A nanobody against tautomerase YrdN

The target is tautomerase YrdN, a small protein from Pseudomonadota. Its site consists of two helical stretches, where leucines and a tyrosine lie among glutamates and lysines, and an adjoining loop that offers its backbone for hydrogen bonding.

Target sequence: MPLLHFHMLEGRTDTEIKTLLDAAHEAMLEAFEVPRGDRYQLVSEYKPSRMIVEDTGLGIPRTEKVVVVQMFSRPRGEEKTALFYKLLTEYLEKECGISSSDVMVSVVENEDAHWSFGLGRAQFLTGELGGK

Starting nanobody (VHH) sequence: EVQLVESGGGLVQPGGSLTLSCAASGSIAEMSRMAWYRQAPGKKRELVAGIYRRGVTEYMDSVKGRFTISRDNAKNSVYLQMNSLRAEDTAVYYCAARDLGYDDVEEYWGQGTLVTVSS

Folding the sequences together gives this model.
């Protein structure tokens, strides 16, 4: 059940954002092998002075299309996480014209107890959702 | 529900080539991943190659550069081109399809086709 937060510059239309979110959702589903209904996506848009993404000297050119993806998830392992980076960048390039140089991802791992989907309950702890 | 039938297995000399085919009884266009697995006697089944719905591929390290997976959605078929075959590639090869539904995940398997690489 990953929660994804997309940080991007202003300027995309609602249709472009929908296309981006749909492509990213497919990448997440395929990498983590989860049902399509496991969809939690937030978008924040920034003026250029409020979104600074450099490259730590790695030689990664950014354009105005830069997207930072922050993901909260229970542990998925190194292999599936690397697969997510691969699928995400391939799908954003193919569907949205976003270069892999414009996609940055950071993952924060948490545990069953750190999720409440509503009703004031921790559904992974109550057994309402599978903790596997 | 989709049924998968593999074909193209057989006996081949080291360095030879084979093409495995997997025919599906229904549409594979919406499957999130089509894959080939293999299982040698006394060993665990392992992922050989996968192809995702939008065309991204993955391979186990020992087959990279030798094997190529492809899918033809119009023919509901998946292929594994195997080149430069080695004795360690001897196994039963299985086709698998993963369907990511709204609230469930299903995986369908074929019965397997035997590949024997022997001089």
């Amino acid at each position: 059940m990953p929660l994804l937060h997309f940080h991007m510059l202003e300027g995309r239309t609602d249709t472009e954002i929908k296309t981006l979110l749909d492509a990213a959702h497919e990448a997440m589903l395929e990498a983590f092998e989860v049902p399509r209904g496991d969809r939690y996506q937030l978008v924040s848009e920034y003026k250029p002075s409020r979104m600074i993404v450099e490259d730590t000297g790695l030689g990664i050119p950014r354009t105005e299309k830069v997207v930072v993806v922050q993901m909260f998830s229970r542990p998925r392992g190194e292999e599936k996480t690397a697969l997510f980076y691969k699928l995400l960048t391939e799908y954003l390039e193919k569907e949205c014209g976003i270069s892999s140089s414009d996609v940055m991802v950071s993952v924060v791992e948490n545990e069953d107890a750190h999720w409440s989907f509503g009703l004031g309950r921790a559904q992974f702890l109550t057994g309402e959702l599978g903790g596997k | 529900e989709v049924q998968l039938v593999e074909s193209g297995g057989g006996l081949v000399q080291p360095g030879g080539s084979l093409t495995l085919s997997c025919a599906a009884s229904g549409s594979i266009a919406e499957m999130s991943r089509m894959a080939w697995y293999r299982q040698a006697p006394g060993k665990k089944r392992e992922l050989v190659a996968g192809i995702y719905r939008r065309g991204v591929t993955e391979y186990m390290d020992s087959v990279k550069g030798r094997f190529t997976i492809s899918r033809d959605n119009a023919k509901n078929s998946v292929y594994l081109q195997m080149n430069s075959l080695r004795a360690e590639d001897t196994a039963v090869y299985y086709c698998a399809a993963r369907d990511l539904g709204y609230d469930d995940v299903e995986e369908y398997w074929g019965q397997g086709t035997l590949v024997t690489v022997s001089s």

All structures and binding effects described here come from computation, not experiment. Residues are numbered sequentially along each chain, not by an antibody scheme.

In the starting design, the binder's second recognition loop, CDR2, meets the target helices around Glu26, Glu30, Leu83, Leu87 and Tyr91. CDR3 follows the target loop from Glu33 to Gly37, and CDR1 touches target Glu30. Each mutant is made from the current lead, the best design so far, and compared with it.

The first mutant is Val56Lys. This CDR2 valine rests against target Lys86, Leu87, Glu90 and Tyr91. When the edit is applied, contact with the target should weaken, according to the prediction, and it is dropped. The mutant cannot be placed reliably on the target, so its contacts are unknown. A long, charged side chain may be ill suited to the nonpolar surface of target Leu87 and Tyr91.

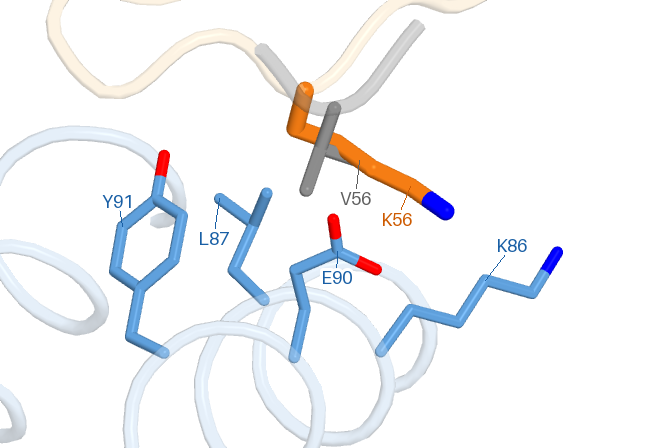
Binder Val56Lys beside target Lys86, Leu87, Glu90 and Tyr91, with the old side chain gray, the new one orange and target residues blue. The close-ups each come from a single predicted structure, whose polar contacts are dashed; only those that persist from model to model count as bonds in the text.

In Glu30Asp/Arg98Tyr, the binder's own Glu30, in CDR1, only grazes target Arg36, while Arg98 in CDR3 lies against target Glu33 and forms a salt bridge with it. The pair weakens predicted binding and is set aside. The aspartate is just as peripheral, and the tyrosine still touches target Glu33 but cannot pair with its charge. Losing that bridge with nothing to replace it is a plausible cause, although the edits are not separated.

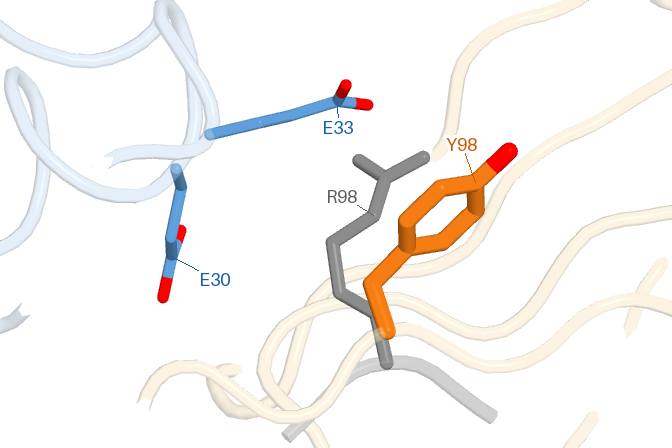
Binder Arg98Tyr beside target Glu30 and Glu33.

Tyr52Phe removes the hydroxyl from a CDR2 ring that sits on target Glu30, Leu83 and Leu87. The model says this edit strengthens the interface, and the mutant becomes the current lead. Phenylalanine touches the same residues, so the ring evidently suffices. It probably suits the leucines better because there is no polar group to strip of water.

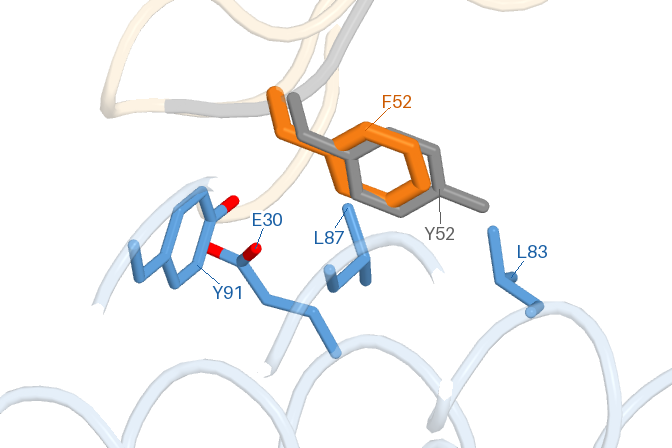
Binder Tyr52Phe among target Glu30, Leu83, Leu87 and Tyr91.

Asp104Glu lengthens an acidic CDR3 side chain that just reaches target Pro35. On computed assessment, the mutant performs like the current lead, which stays in place. The glutamate makes the same glancing contact, suggesting that the extra length matters little at this edge.

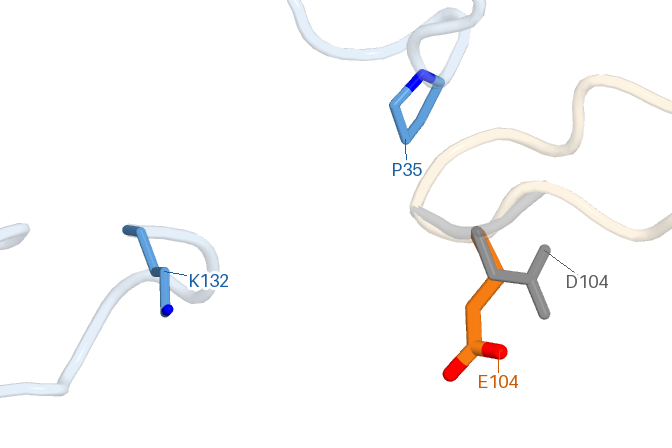
Binder Asp104Glu near target Pro35 and Lys132.

Leu100Ile/Asp104Glu combines that edit with another in CDR3. Leu100 presses on target Leu29 and Glu33 and makes a backbone hydrogen bond to target Arg36. If the binder undergoes both edits, its complex is expected to form more readily, and both enter the current lead. Isoleucine keeps the hydrogen bond and the contact with target Leu29, but trades target Glu33 for Pro35. Binder Glu104 only brushes target Pro35 and Lys132. Since Asp104Glu alone is neutral, the isoleucine likely supplies the gain, perhaps because its branching fits the nonpolar surface better.

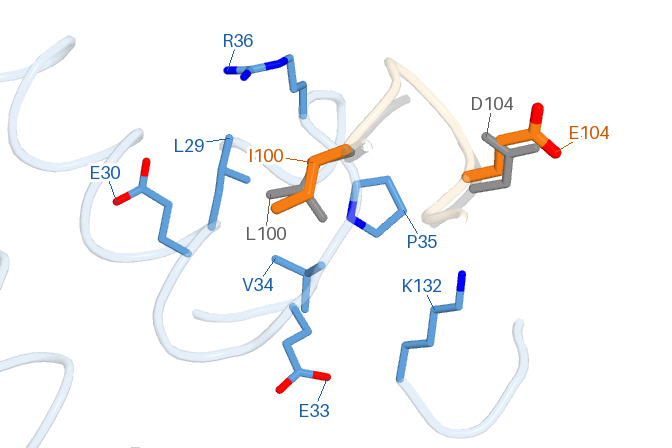
Binder Leu100Ile/Asp104Glu with target Leu29, Glu30, the Glu33 to Arg36 stretch and Lys132.

Gly101Glu adds an acidic side chain in CDR3, where the glycine's backbone is hydrogen-bonded to that of target Arg36. Once it is made, the binder is predicted to grip the target far more loosely than the current lead does, and the edit is discarded. The backbone bond survives, so the contacts do not explain the loss. Extra negative charge near a glutamate-rich site is one possibility.

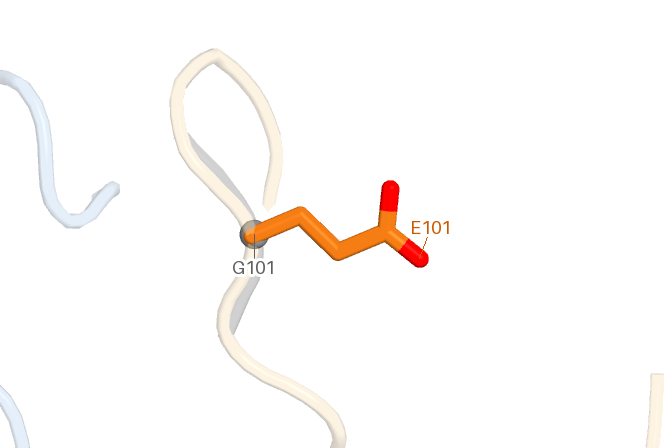
Binder Gly101Glu, with no target residue near enough to be drawn.

Arg54Leu/Glu58Ile removes two charges from CDR2. Arg54 lies along target Glu26 and Tyr91 and forms a salt bridge with target Glu95, whereas Glu58 skims target Leu83 and Lys86. When the pair is applied, modelled binding should persist about unchanged, and the current lead is retained. The leucine rests on target Tyr91 and Glu95, and the isoleucine on target Lys86. Binder Ser32 gains contact with target Glu30, while binder Thr57 loses its backbone hydrogen bond to target Lys86. New packing may roughly offset the lost polar bonds.

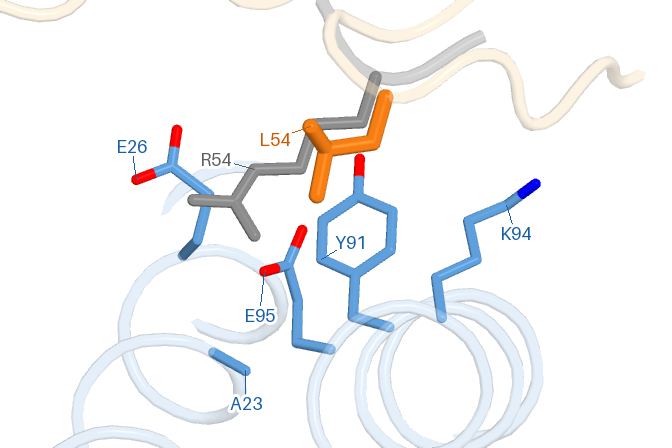
Binder Arg54Leu among target Glu26, Tyr91, Lys94 and Glu95.

Arg98Met/Glu107Tyr replaces the arginine paired with target Glu33 and a CDR3 glutamate that has no lasting contact with the target. The pair improves predicted binding and joins the current lead. Methionine stays against target Glu33, which now also receives a hydrogen bond from binder Tyr107 and a salt bridge from binder Arg33 in CDR1. Binder Ile100 gains contact with target Glu30 as well. The benefit probably comes from surrounding target Glu33 more fully while still balancing its charge, but neither edit can be credited alone.

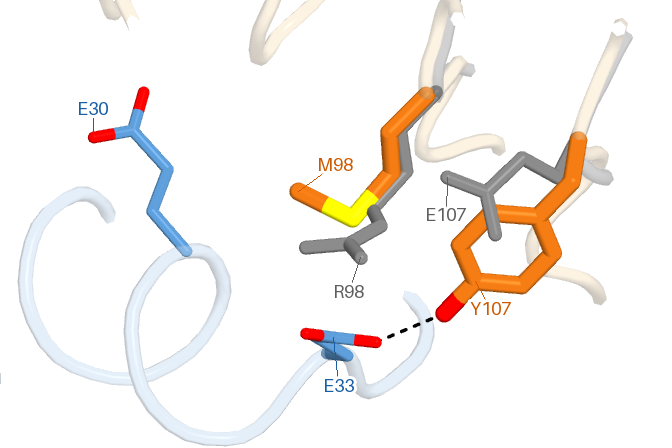
Binder Arg98Met/Glu107Tyr beside target Glu30 and Glu33.

Ser32Pro/Phe52Tyr changes a CDR1 serine in light contact with target Glu30 and Arg36, and restores the hydroxyl on the ring facing target Glu30, Leu83 and Leu87. The model says the pair weakens the interface, so it is not kept. Proline settles on target Glu30 and the ring keeps its partners, but binder Arg54 no longer lies against target Glu26. The result agrees with the earlier preference for phenylalanine, though the proline may contribute.

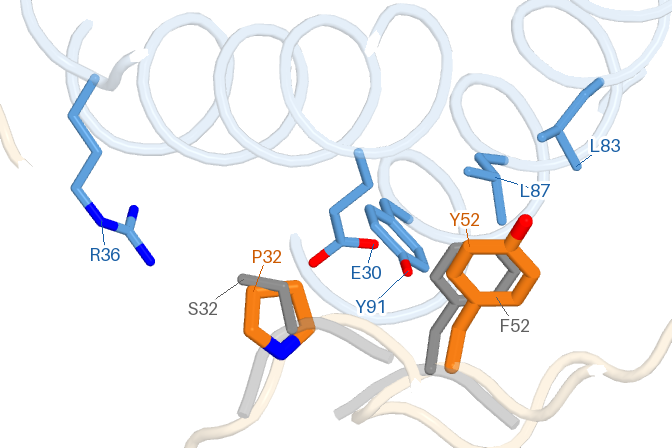
Binder Ser32Pro/Phe52Tyr with target Glu30, Arg36, Leu83, Leu87 and Tyr91.

Met98Gln/Asp103Trp alters the methionine on target Glu33 and a CDR3 aspartate at the fringe of target Pro35. Assessed in the model, the mutant underperforms the current lead and is dropped. Glutamine scarcely reaches target Glu30 and Glu33, tryptophan stays marginal despite its size, and binder Arg33 loses its salt bridge. A loosening of the group around target Glu33 seems the likeliest explanation.

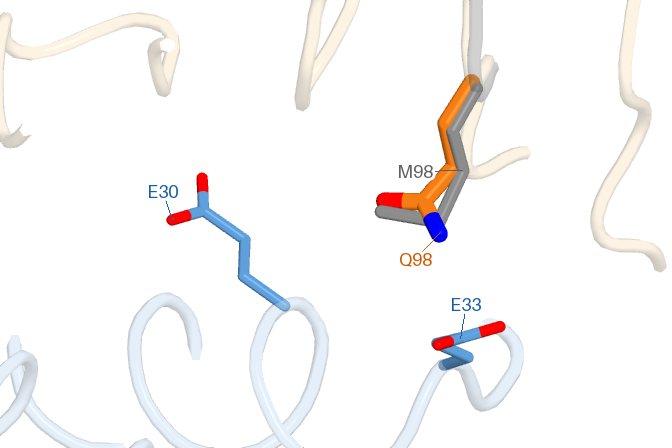
Binder Met98Gln beside target Glu30 and Glu33.

Arg54Tyr/Met98Arg changes that same methionine along with Arg54. In the current lead, Arg54 lies on target Glu26 and Tyr91, forms salt bridges with target Glu26 and Glu95, and makes a backbone hydrogen bond to target Lys94. If the binder undergoes these edits, its complex is predicted to form far less readily, and neither is kept. Tyrosine contacts target Glu90, Tyr91, Lys94 and Glu95, hydrogen-bonding to the last, but the salt bridges there are gone. Binder Arg98 pairs with target Glu33 again and bonds to the backbone of target Glu30, a residue that binder Ser32 now also meets. Meanwhile binder Thr57 loses its bond to target Lys86, and binder Tyr102 and Val105 lose their packing against target Arg36 and Pro35. The new contacts may come at the price of poorer seating for both loops.

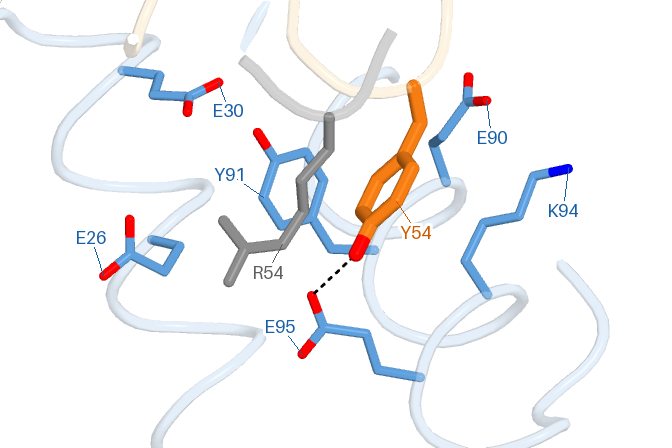
Binder Arg54Tyr among target Glu26, Glu90, Tyr91, Lys94 and Glu95.

Arg54Asn/Tyr107His replaces the arginine that bridges target Glu26 and Glu95, together with the tyrosine bonded to target Glu33. Once these edits are made, the binder is expected to grip far more loosely than the current lead, which stands. The modelled complex is too uncertain to show contacts. Shorter side chains may fail to reach their partners in both parts of the site.

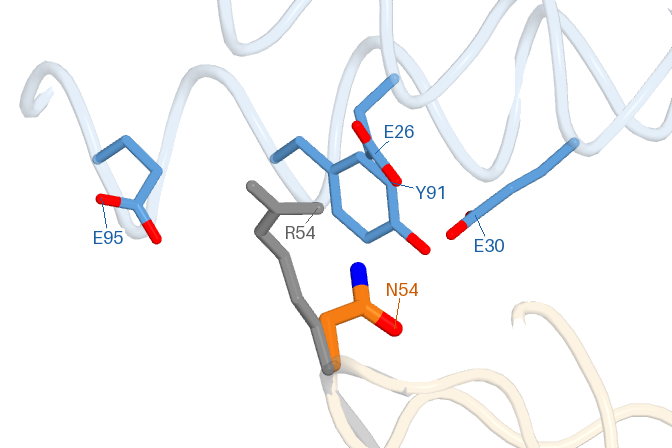
Binder Arg54Asn, overlaid on the current lead's pose, with target Glu26, Glu30, Tyr91 and Glu95.

Arg33Leu/Phe52Tyr replaces the CDR1 arginine paired with target Glu33 and again puts tyrosine on target Glu30, Leu83 and Leu87. When the pair is applied, modelled contact with the target should weaken, and the current lead is unchanged. The ring keeps its neighbours, but the leucine finds no stable partner, and binder Tyr102 no longer rests on target Arg36. Both the missing salt bridge and the restored hydroxyl could contribute.

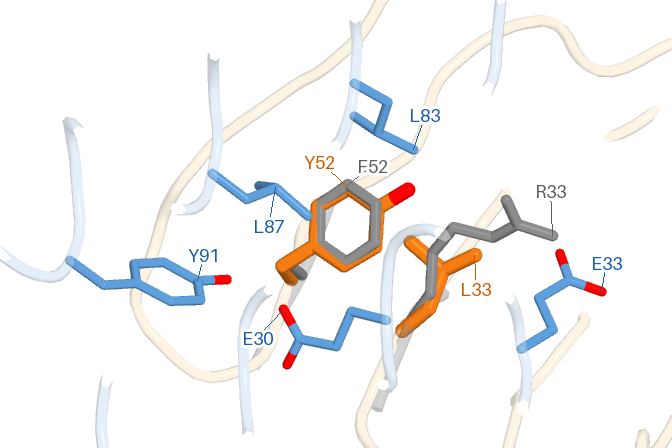
Binder Arg33Leu/Phe52Tyr with target Glu30, Glu33, Leu83, Leu87 and Tyr91.

Gly101Thr puts a small, uncharged side chain on the residue bonded to the backbone of target Arg36. It has essentially no effect on predicted binding, and glycine stays. The backbone bond persists, although binder Ile100 loses contact with target Glu30. Glycine thus appears dispensable, and the glutamate's penalty more likely reflects its charge or length.

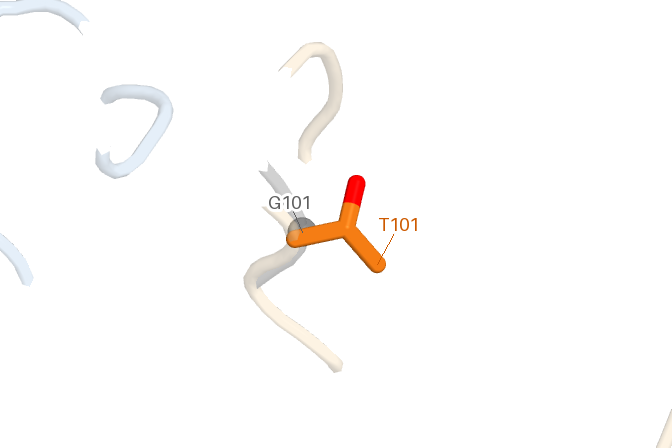
Binder Gly101Thr, with no target residue close enough to appear.

Val56Tyr/Ile100Asp changes two aliphatic residues: the valine on target Leu87, Glu90 and Tyr91, and the isoleucine on target Leu29, Glu30 and Pro35. The model says the pair weakens the interface, and it is rejected. Tyrosine keeps the valine's partners. Aspartate retains target Leu29 and the backbone bond to target Arg36, but loses the other contacts. Binder Thr57 loses its bond to target Lys86, while a close approach of like charges between binder Arg53 and target Arg36 disappears. An acid on a nonpolar patch beside target Glu30 is a likely liability, though the bulkier tyrosine may share responsibility.

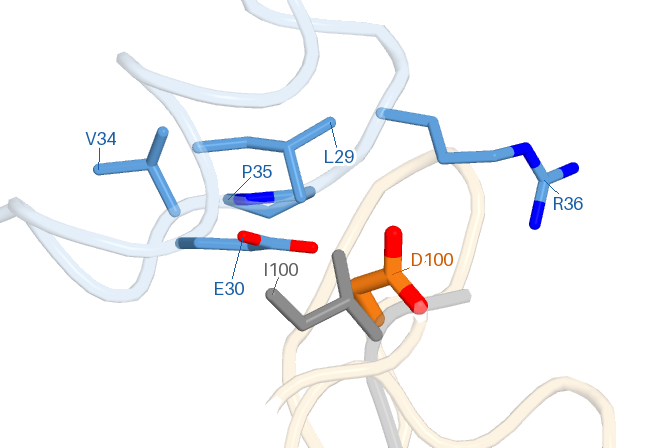
Binder Ile100Asp among target Leu29, Glu30, Val34, Pro35 and Arg36.

The best design overall is Tyr52Phe/Arg98Met/Leu100Ile/Asp104Glu/Glu107Tyr. It is predicted to bind far better than the starting nanobody, and its interface is modelled with confidence.

Final sequence: EVQLVESGGGLVQPGGSLTLSCAASGSIAEMSRMAWYRQAPGKKRELVAGIFRRGVTEYMDSVKGRFTISRDNAKNSVYLQMNSLRAEDTAVYYCAAMDIGYDEVEYYWGQGTLVTVSS

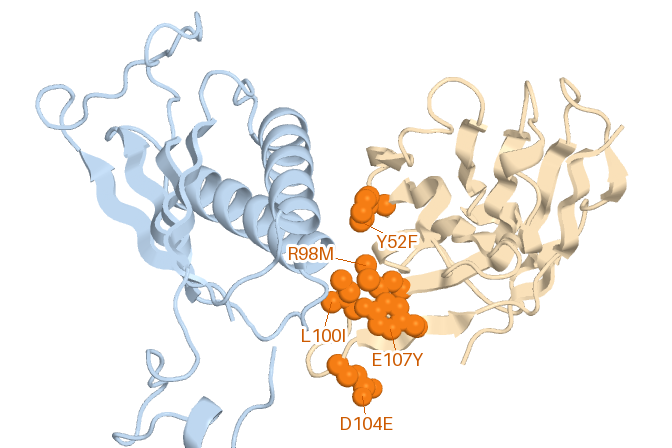
The whole final complex, with the target pale blue, the binder pale orange and side chains that differ from the start as orange spheres.

Against this target, the predictions favor nonpolar side chains on the leucine patches: binder Phe52 on target Leu83 and Leu87, binder Val56 on target Leu87 and Tyr91, and binder Ile100 on target Leu29 and Pro35. They favor enclosing target Glu33 with a positive charge, a nonpolar chain and a hydrogen-bond donor, supplied by binder Arg33, Met98 and Tyr107. Binder Arg53 and Arg54 complement target Glu26 and Glu95, although leucine at 54 is tolerated alongside Glu58Ile. Backbone bonds from binder residues 100 to 102 hold the target loop, while binder positions 103 and 104 remain peripheral.

The predictions disfavor a binder with tyrosine at 52, lysine at 56 and especially glutamate at 101. With less certainty, because the edits come in pairs, they also argue against aspartate at 100, tyrosine or asparagine at 54, and changes that leave target Glu33 without a positive partner.